Mutating a minibinder against an EsaB/YukD family protein

A tyrosine, the only aromatic residue of the site, sits at the end of a helix on the target, a bacterial EsaB/YukD family protein. That helix and the neighboring strands offer a mix of nonpolar and charged side chains to a helical binder of 93 residues.

Target sequence: MMDKETAIVEFEMVKKKLCVDIEVPINISADELVKSLNIAYSLGIETANPRNCFIQAENPIALLKGNRLLKDFGIHNGSILRYTK

Starting binder: SLSKKQKKELKKVLKFMKEKGVSEEVKELFIEVAELFIKQFPDSFRLFMSVIENRVKGAVEYLKKNGESGNSALNKEVKKMLEERKENLLKSQ

Structures and effects all come from computation, not experiment. Each trial mutates the best binder so far, called the parent, and is compared with it.

The binder's loop residue Phe41 rests on target Lys35, Ser36 and Ile39, and its Leu89, in the fourth helix, also meets Ile39. Should I worry that p.Phe41Trp with p.Leu89Phe might wreck binding? Yes, binding is predicted to worsen. No reliable pose emerges. Both replacements are bulkier and may crowd Ile39, though their effects cannot be separated.

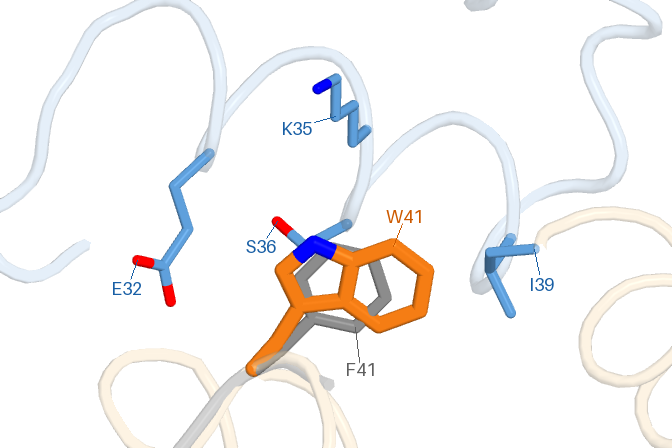
The p.Phe41Trp variant laid onto the parent's pose near Lys35, Ser36 and Ile39, with the old side chain gray, the new one orange and target residues blue. Here and below, any dashes link polar atoms that lie close in one sampled model; the description keeps to bonds found in a majority of the models.

Near Phe41, binder Ser44 hydrogen bonds to target Glu32. Is p.Phe41Tyr with p.Ser44Tyr a gain-of-affinity change? No, predicted affinity falls sharply. The complex cannot be modelled with confidence; perhaps the loop has no room for these larger side chains against the target helix.

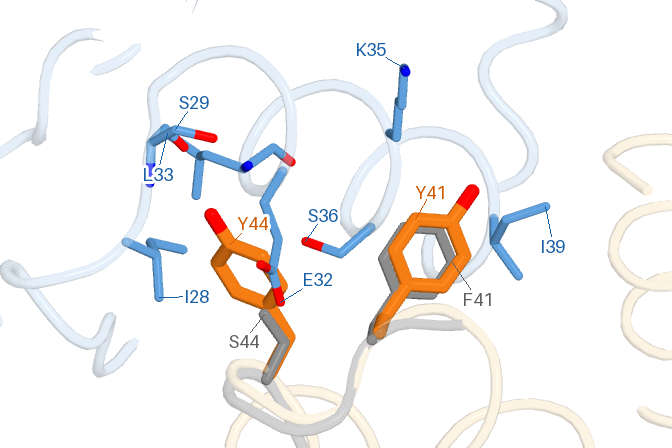
The p.Phe41Tyr and p.Ser44Tyr variant laid onto the parent's pose near target Glu32, Lys35, Ser36 and Ile39.

Binder Ser1 makes no lasting contact, while Ser44 has its bond to Glu32. Would p.Ser1Asn with p.Ser44Ala make a stronger or weaker binder? Neither; the prediction is comparable, and the parent stays. Asn1 remains uninvolved, and Ala44 only grazes target Pro25 and Ser36. The hydrogen bond seems dispensable, at least with a small replacement.

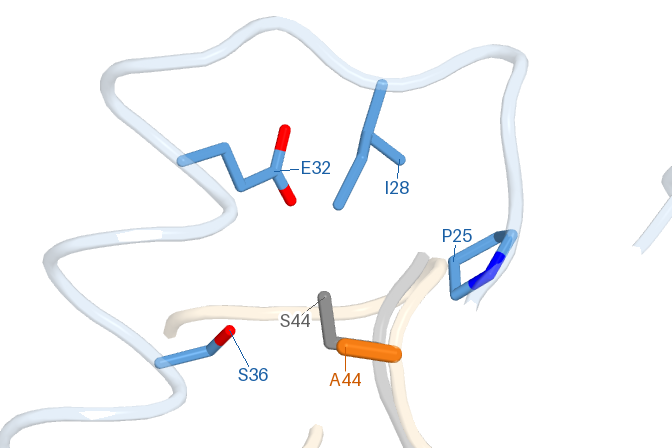
The p.Ser44Ala mutation beside target Pro25, Glu32 and Ser36.

Leu47, in the binder's third helix, nestles against target Ile22 and Leu37. Does the p.Leu47Glu variant bind more or less avidly than the parent? Far less avidly, by prediction. Its placement is uncertain. A carboxylate in this nonpolar patch would probably give up water without gaining a partner.

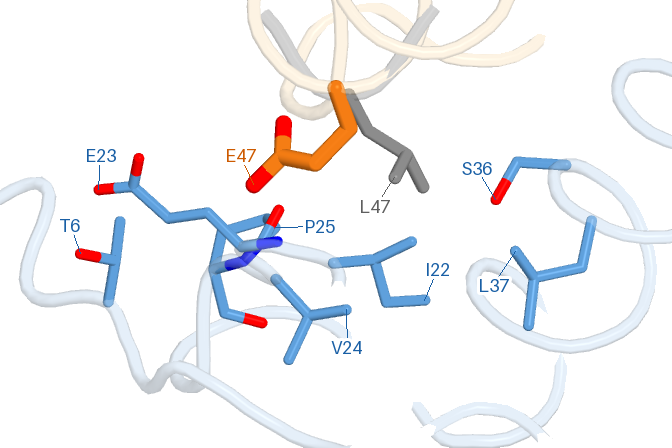
The p.Leu47Glu variant laid onto the parent's pose near target Ile22, Val24 and Leu37.

Binder Arg46 forms a salt bridge with target Glu23, and Leu89 lies against Ile39. Does the binder do better with p.Arg46Leu and p.Leu89Tyr? No, predicted binding is much worse. There is no dependable pose to inspect. Leucine cannot make a salt bridge and tyrosine may fit poorly at Ile39, so either could be responsible.

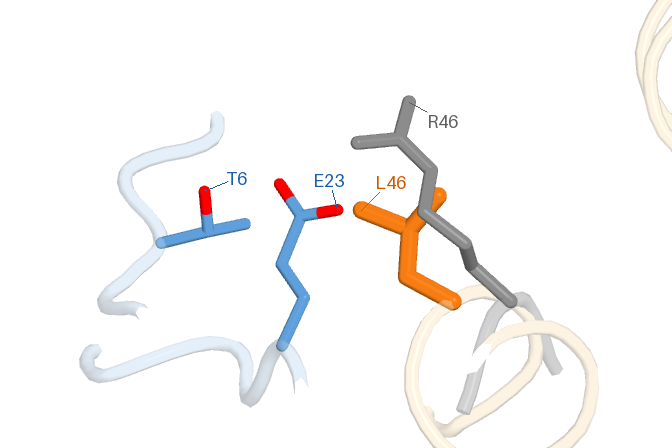
The p.Arg46Leu mutation near target Thr6 and Glu23.

Could p.Phe41Glu, replacing the ring that covers target Lys35, Ser36 and Ile39, cost the binder some grip? Yes, the predicted grip loosens greatly. No convincing pose remains. Glutamate could in principle pair with Lys35, but losing a broad nonpolar surface, and adding charge near target Glu32, probably matters more.

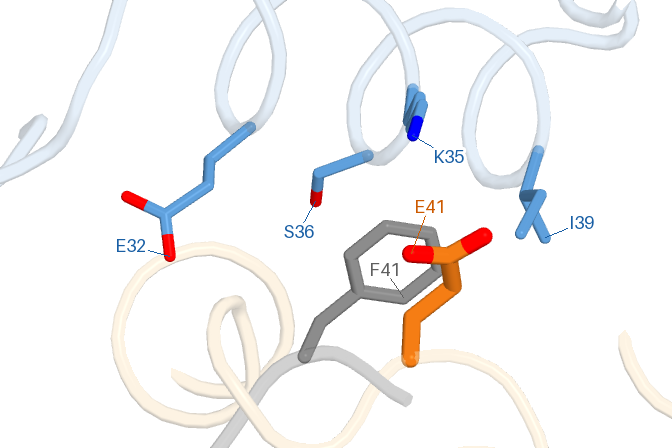
The p.Phe41Glu mutation beside target Glu32, Lys35, Ser36 and Ile39.

Binder Phe41 leans on the target helix, and Leu47 on Ile22 and Leu37. Need I fear for binding with p.Phe41Met and p.Leu47Thr? Yes, it is predicted to be far weaker. The model settles on no trustworthy arrangement. Methionine lacks the flat ring, and threonine is shorter and more polar than leucine, so both contacts may suffer.

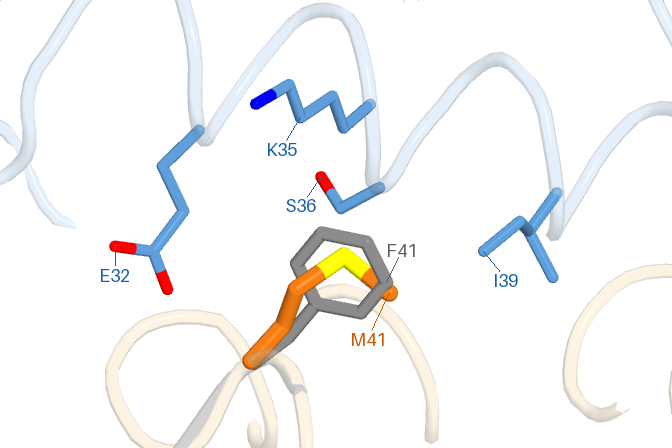
The p.Phe41Met mutation beside target Lys35, Ser36 and Ile39.

Phe37, in the binder's second helix, presses on target Ser36 and Ile39, while Leu47 meets Ile22 and Leu37. Does p.Phe37Asn with p.Leu47Lys raise affinity? No, it reduces predicted affinity. The pose is again unreliable. Both mutations put polar groups where hydrocarbon met the target, a likely cost that cannot be assigned to either alone.

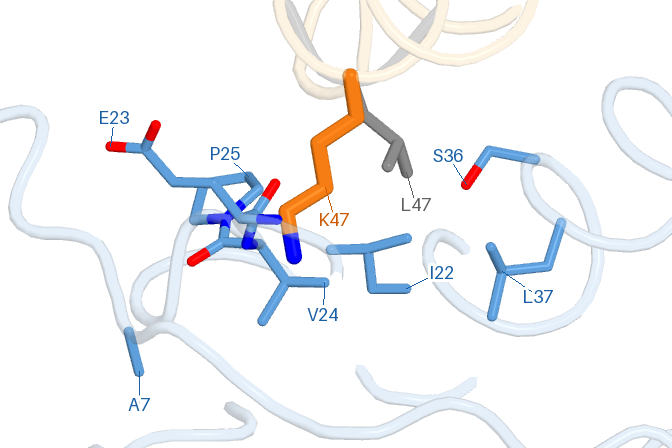
The p.Leu47Lys variant laid onto the parent's pose near target Ile22, Glu23, Val24 and Leu37.

Phe48, in the binder's third helix, sits on target Ala40. Would you call the p.Phe48Leu variant stronger or weaker? Much stronger, as computed, and it becomes the parent. Leu48 has no steady target contact, but its neighbors shift. Binder Leu47 trades Ile22 for Val24, and Ser50 settles against target Glu23, hydrogen bonding to its backbone, while binder Glu84 loses a bond to target Ser42. The smaller side chain may let the helix seat better against the strand.

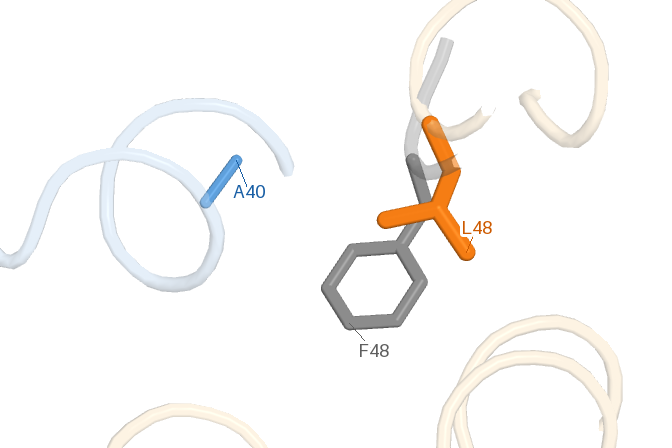
The p.Phe48Leu mutation beside target Ala40.

Binder Pro42, in the loop, just brushes target Glu32. Is the target bound more or less avidly with p.Pro42Asp? Much less avidly, the model predicts. It offers no firm pose. Aspartate may repel Glu32, and removing proline may loosen the loop that positions Phe41.

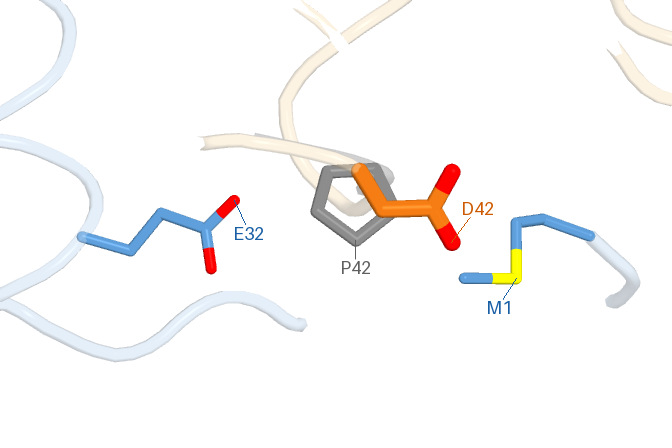
The p.Pro42Asp mutation near target Met1 and Glu32.

Binder Phe41 now spans target Glu32, Lys35, Ser36 and Ile39, and Leu47 touches Val24 and Leu37. Is binding better with p.Phe41Tyr and p.Leu47Phe? No, it is predicted to be far worse. Tyr41 loses Glu32, while Phe47 adds Pro25, Leu33 and Ser36. Binder Glu84 regains target Ser42, but Ser50 leaves Glu23 and Arg46 leaves Thr6. The added bulk may lever the third helix off the strand, so touching more residues need not mean fitting better.

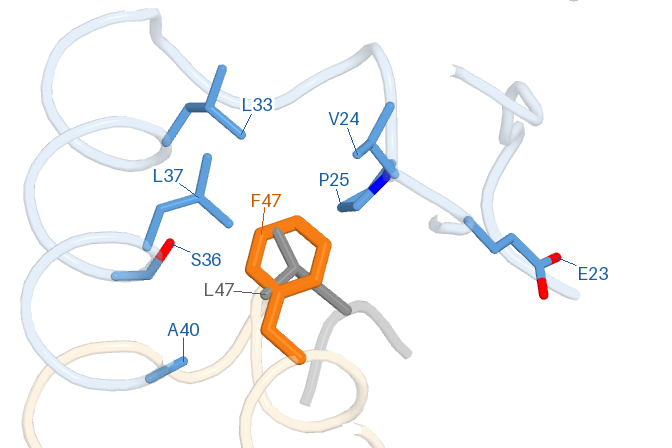
The p.Leu47Phe mutation among target Val24, Pro25, Leu33, Ser36 and Leu37.

Binder Asp43 makes a salt bridge with target Lys4 but lies near the like-charged Glu32. Arg85, in the fourth helix, rests on Ala40 and hydrogen bonds to Ser42 and the Ile39 backbone. Could p.Asp43Asn with p.Arg85Asn loosen the grip? No, the predicted grip tightens greatly, and both are carried forward. Asn43 skims Pro25, Ile28 and Glu32, and Asn85 bonds to the backbone of Ile39 and Ala40. Binder Leu47 gains Ser36 and Val51 gains Ile22, though Asn88 loses Ile39. Relief of repulsion and a compact backbone-bonding amide could each contribute.

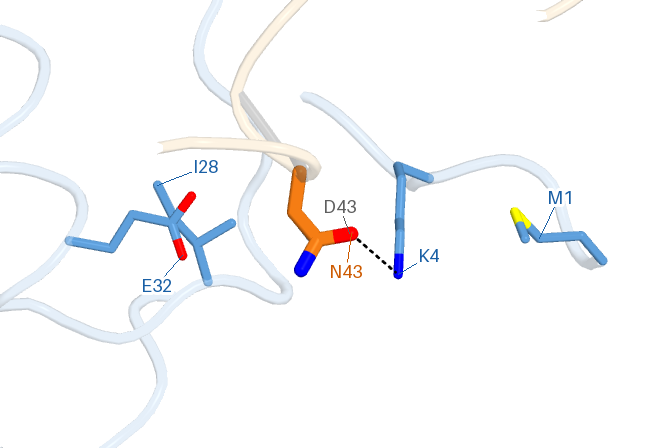
The p.Asp43Asn mutation near target Lys4, Ile28 and Glu32.

Binder Phe41 covers the target helix from Glu32 to Ile39, and Ser50 bonds to the Glu23 backbone. Should p.Phe41Ala with p.Ser50Asp worry me? Yes, binding is expected to worsen severely. Ala41 reaches only Glu32, and Asp50 brings a negative charge up to Glu23. Binder Leu47 and Val51 lose packing too. New hydrogen bonds from Asn43 and Ser44 apparently cannot offset the lost packing and likely repulsion.

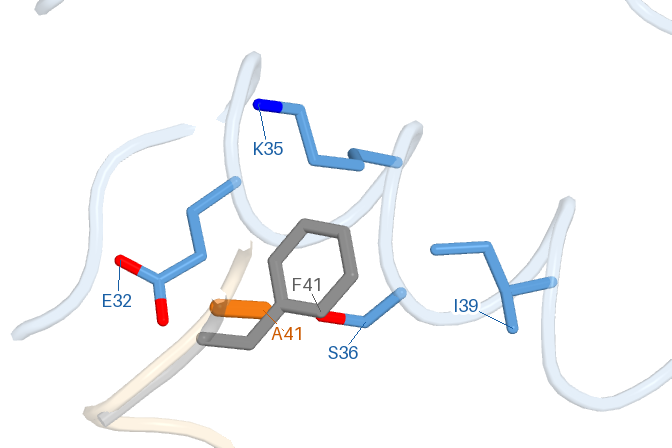
The p.Phe41Ala mutation beside target Glu32, Lys35, Ser36 and Ile39.

Binder Asn43 lightly touches target Pro25, Ile28 and Glu32, and Leu89 packs against Ile39. Is there affinity to gain from p.Asn43Glu with p.Leu89Lys? No, computed affinity drops steeply. Glu43 makes only glancing contacts, and Lys89 scarcely reaches Ile39. Binder Asn88 picks up Ile39, but Leu47 loses Ser36 and Val51 loses Ile22. Restoring negative charge near Glu32 and thinning the nonpolar cover of Ile39 are both plausible causes.

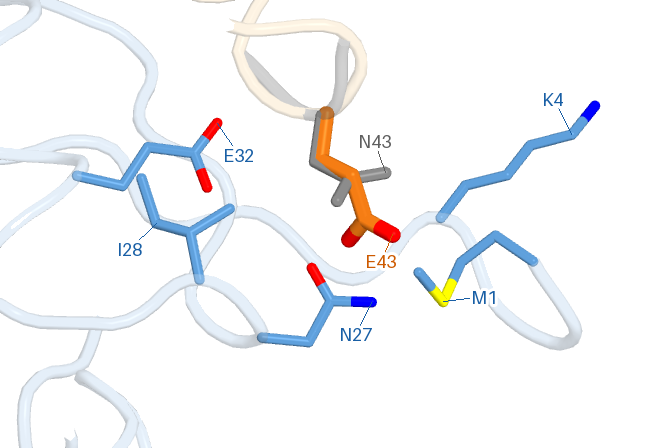
The p.Asn43Glu mutation near target Lys4, Asn27, Ile28 and Glu32.

In the current parent, Phe41 still lies along the target helix and Ser44 still bonds to Glu32. Would p.Phe41Tyr with p.Ser44Tyr give a stronger or weaker binder here? A far weaker one, by prediction. As before, no credible pose results, suggesting that the intervening mutations have not made room for this pair.

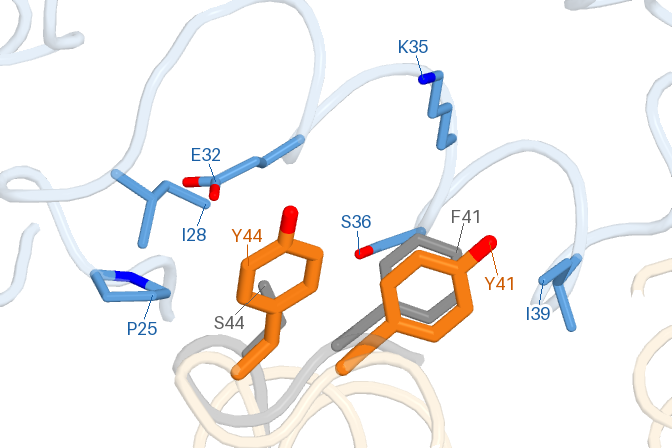
The p.Ser44Tyr and p.Phe41Tyr mutations near target Pro25, Glu32, Lys35, Ser36 and Ile39.

Asn54, in the binder's third helix, hydrogen bonds to the backbone of target Asp21, while Leu82 in the fourth has no stable target contact. Does p.Asn54Val with p.Leu82Thr bind more or less avidly? More avidly, the model predicts, and this variant becomes the parent. Val54 packs against target Val20, binder Arg46 adds packing on Glu23, and Thr82 stays clear of the target. Nonpolar contact on the strand may be worth more than the lost bond, but an indirect effect of Thr82 cannot be excluded.

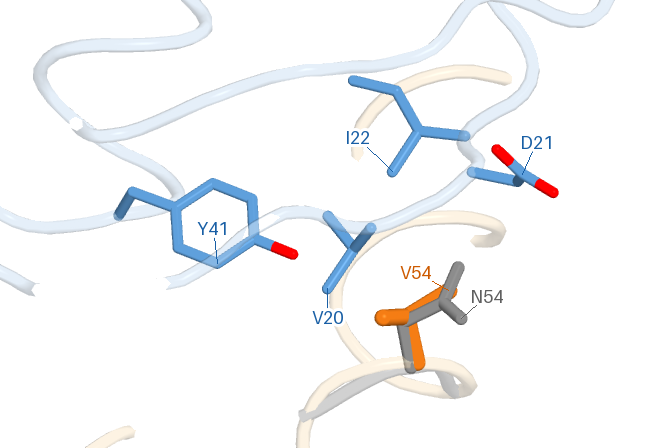
The p.Asn54Val mutation beside target Val20, Asp21, Ile22 and Tyr41.

Binder Arg46 pairs with target Glu23, and Leu47 fits against Val24, Ser36 and Leu37. Does binding improve with p.Arg46Leu and p.Leu47Tyr? No, predicted binding is far poorer. Leu46 merely grazes target Met2. Tyr47 spreads toward Met2, Pro25 and Ile28 and hydrogen bonds to Ser36, but leaves Leu37. Binder Ser50 loses its backbone bond, and Phe37 and Phe41 lose some packing. The missing salt bridge and the oversized ring probably disturb the fit.

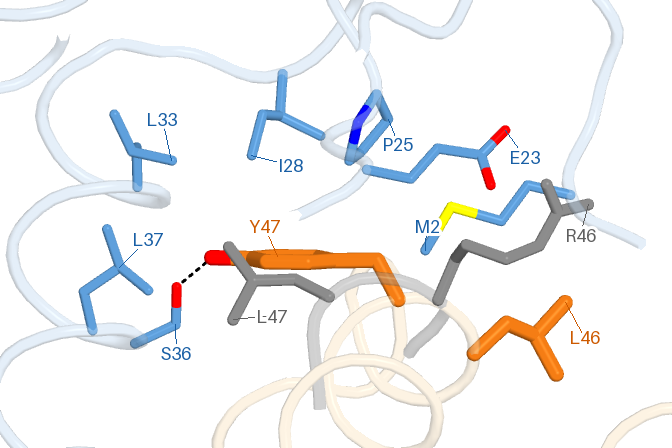
The p.Leu47Tyr and p.Arg46Leu mutations near target Met2, Glu23, Pro25, Ser36 and Leu37.

The best design overall carries p.Asp43Asn, p.Phe48Leu, p.Asn54Val, p.Leu82Thr and p.Arg85Asn. It is predicted to bind far better than the starting binder, with a confidently modelled interface.

Final binder: SLSKKQKKELKKVLKFMKEKGVSEEVKELFIEVAELFIKQFPNSFRLLMSVIEVRVKGAVEYLKKNGESGNSALNKEVKKMTEENKENLLKSQ

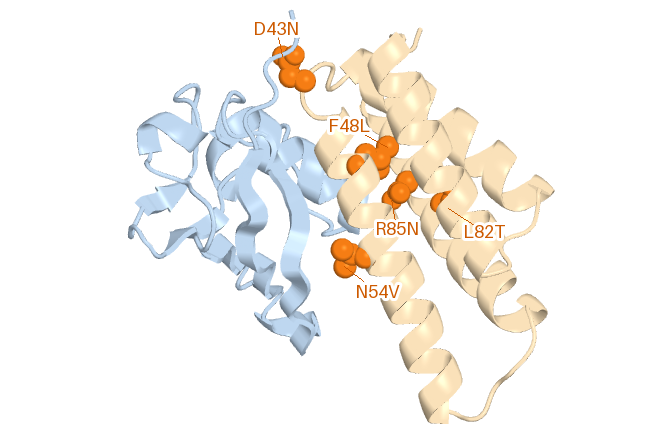
The whole final complex, with the target pale blue, the binder pale orange and side chains that differ from the start as orange spheres.

What does this target want from a binder? The predictions favor nonpolar cover for its helix around Ser36 and Ile39, supplied by binder Phe37, Phe41 and Leu89, and a leucine at binder position 47 against target Val24 and Leu37. Every variant altering these positions fares worse, although only glutamate at 41 and at 47 is tested alone. Along the target strand, the favored design uses Arg46 and Ser50 to hold Glu23, and Val51 and Val54 to meet Ile22 and Val20. Binder Val51 and Arg55 also reach target Ala40 and Tyr41.

The predictions further favor leucine over phenylalanine at binder position 48, proline over aspartate at 42, a small residue at 44 and, as a pair, asparagines at 43 and 85. They argue against negative charge facing target Glu23 or Glu32, charged groups in the nonpolar patches, and extra bulk at binder positions 41, 44, 47 and 89.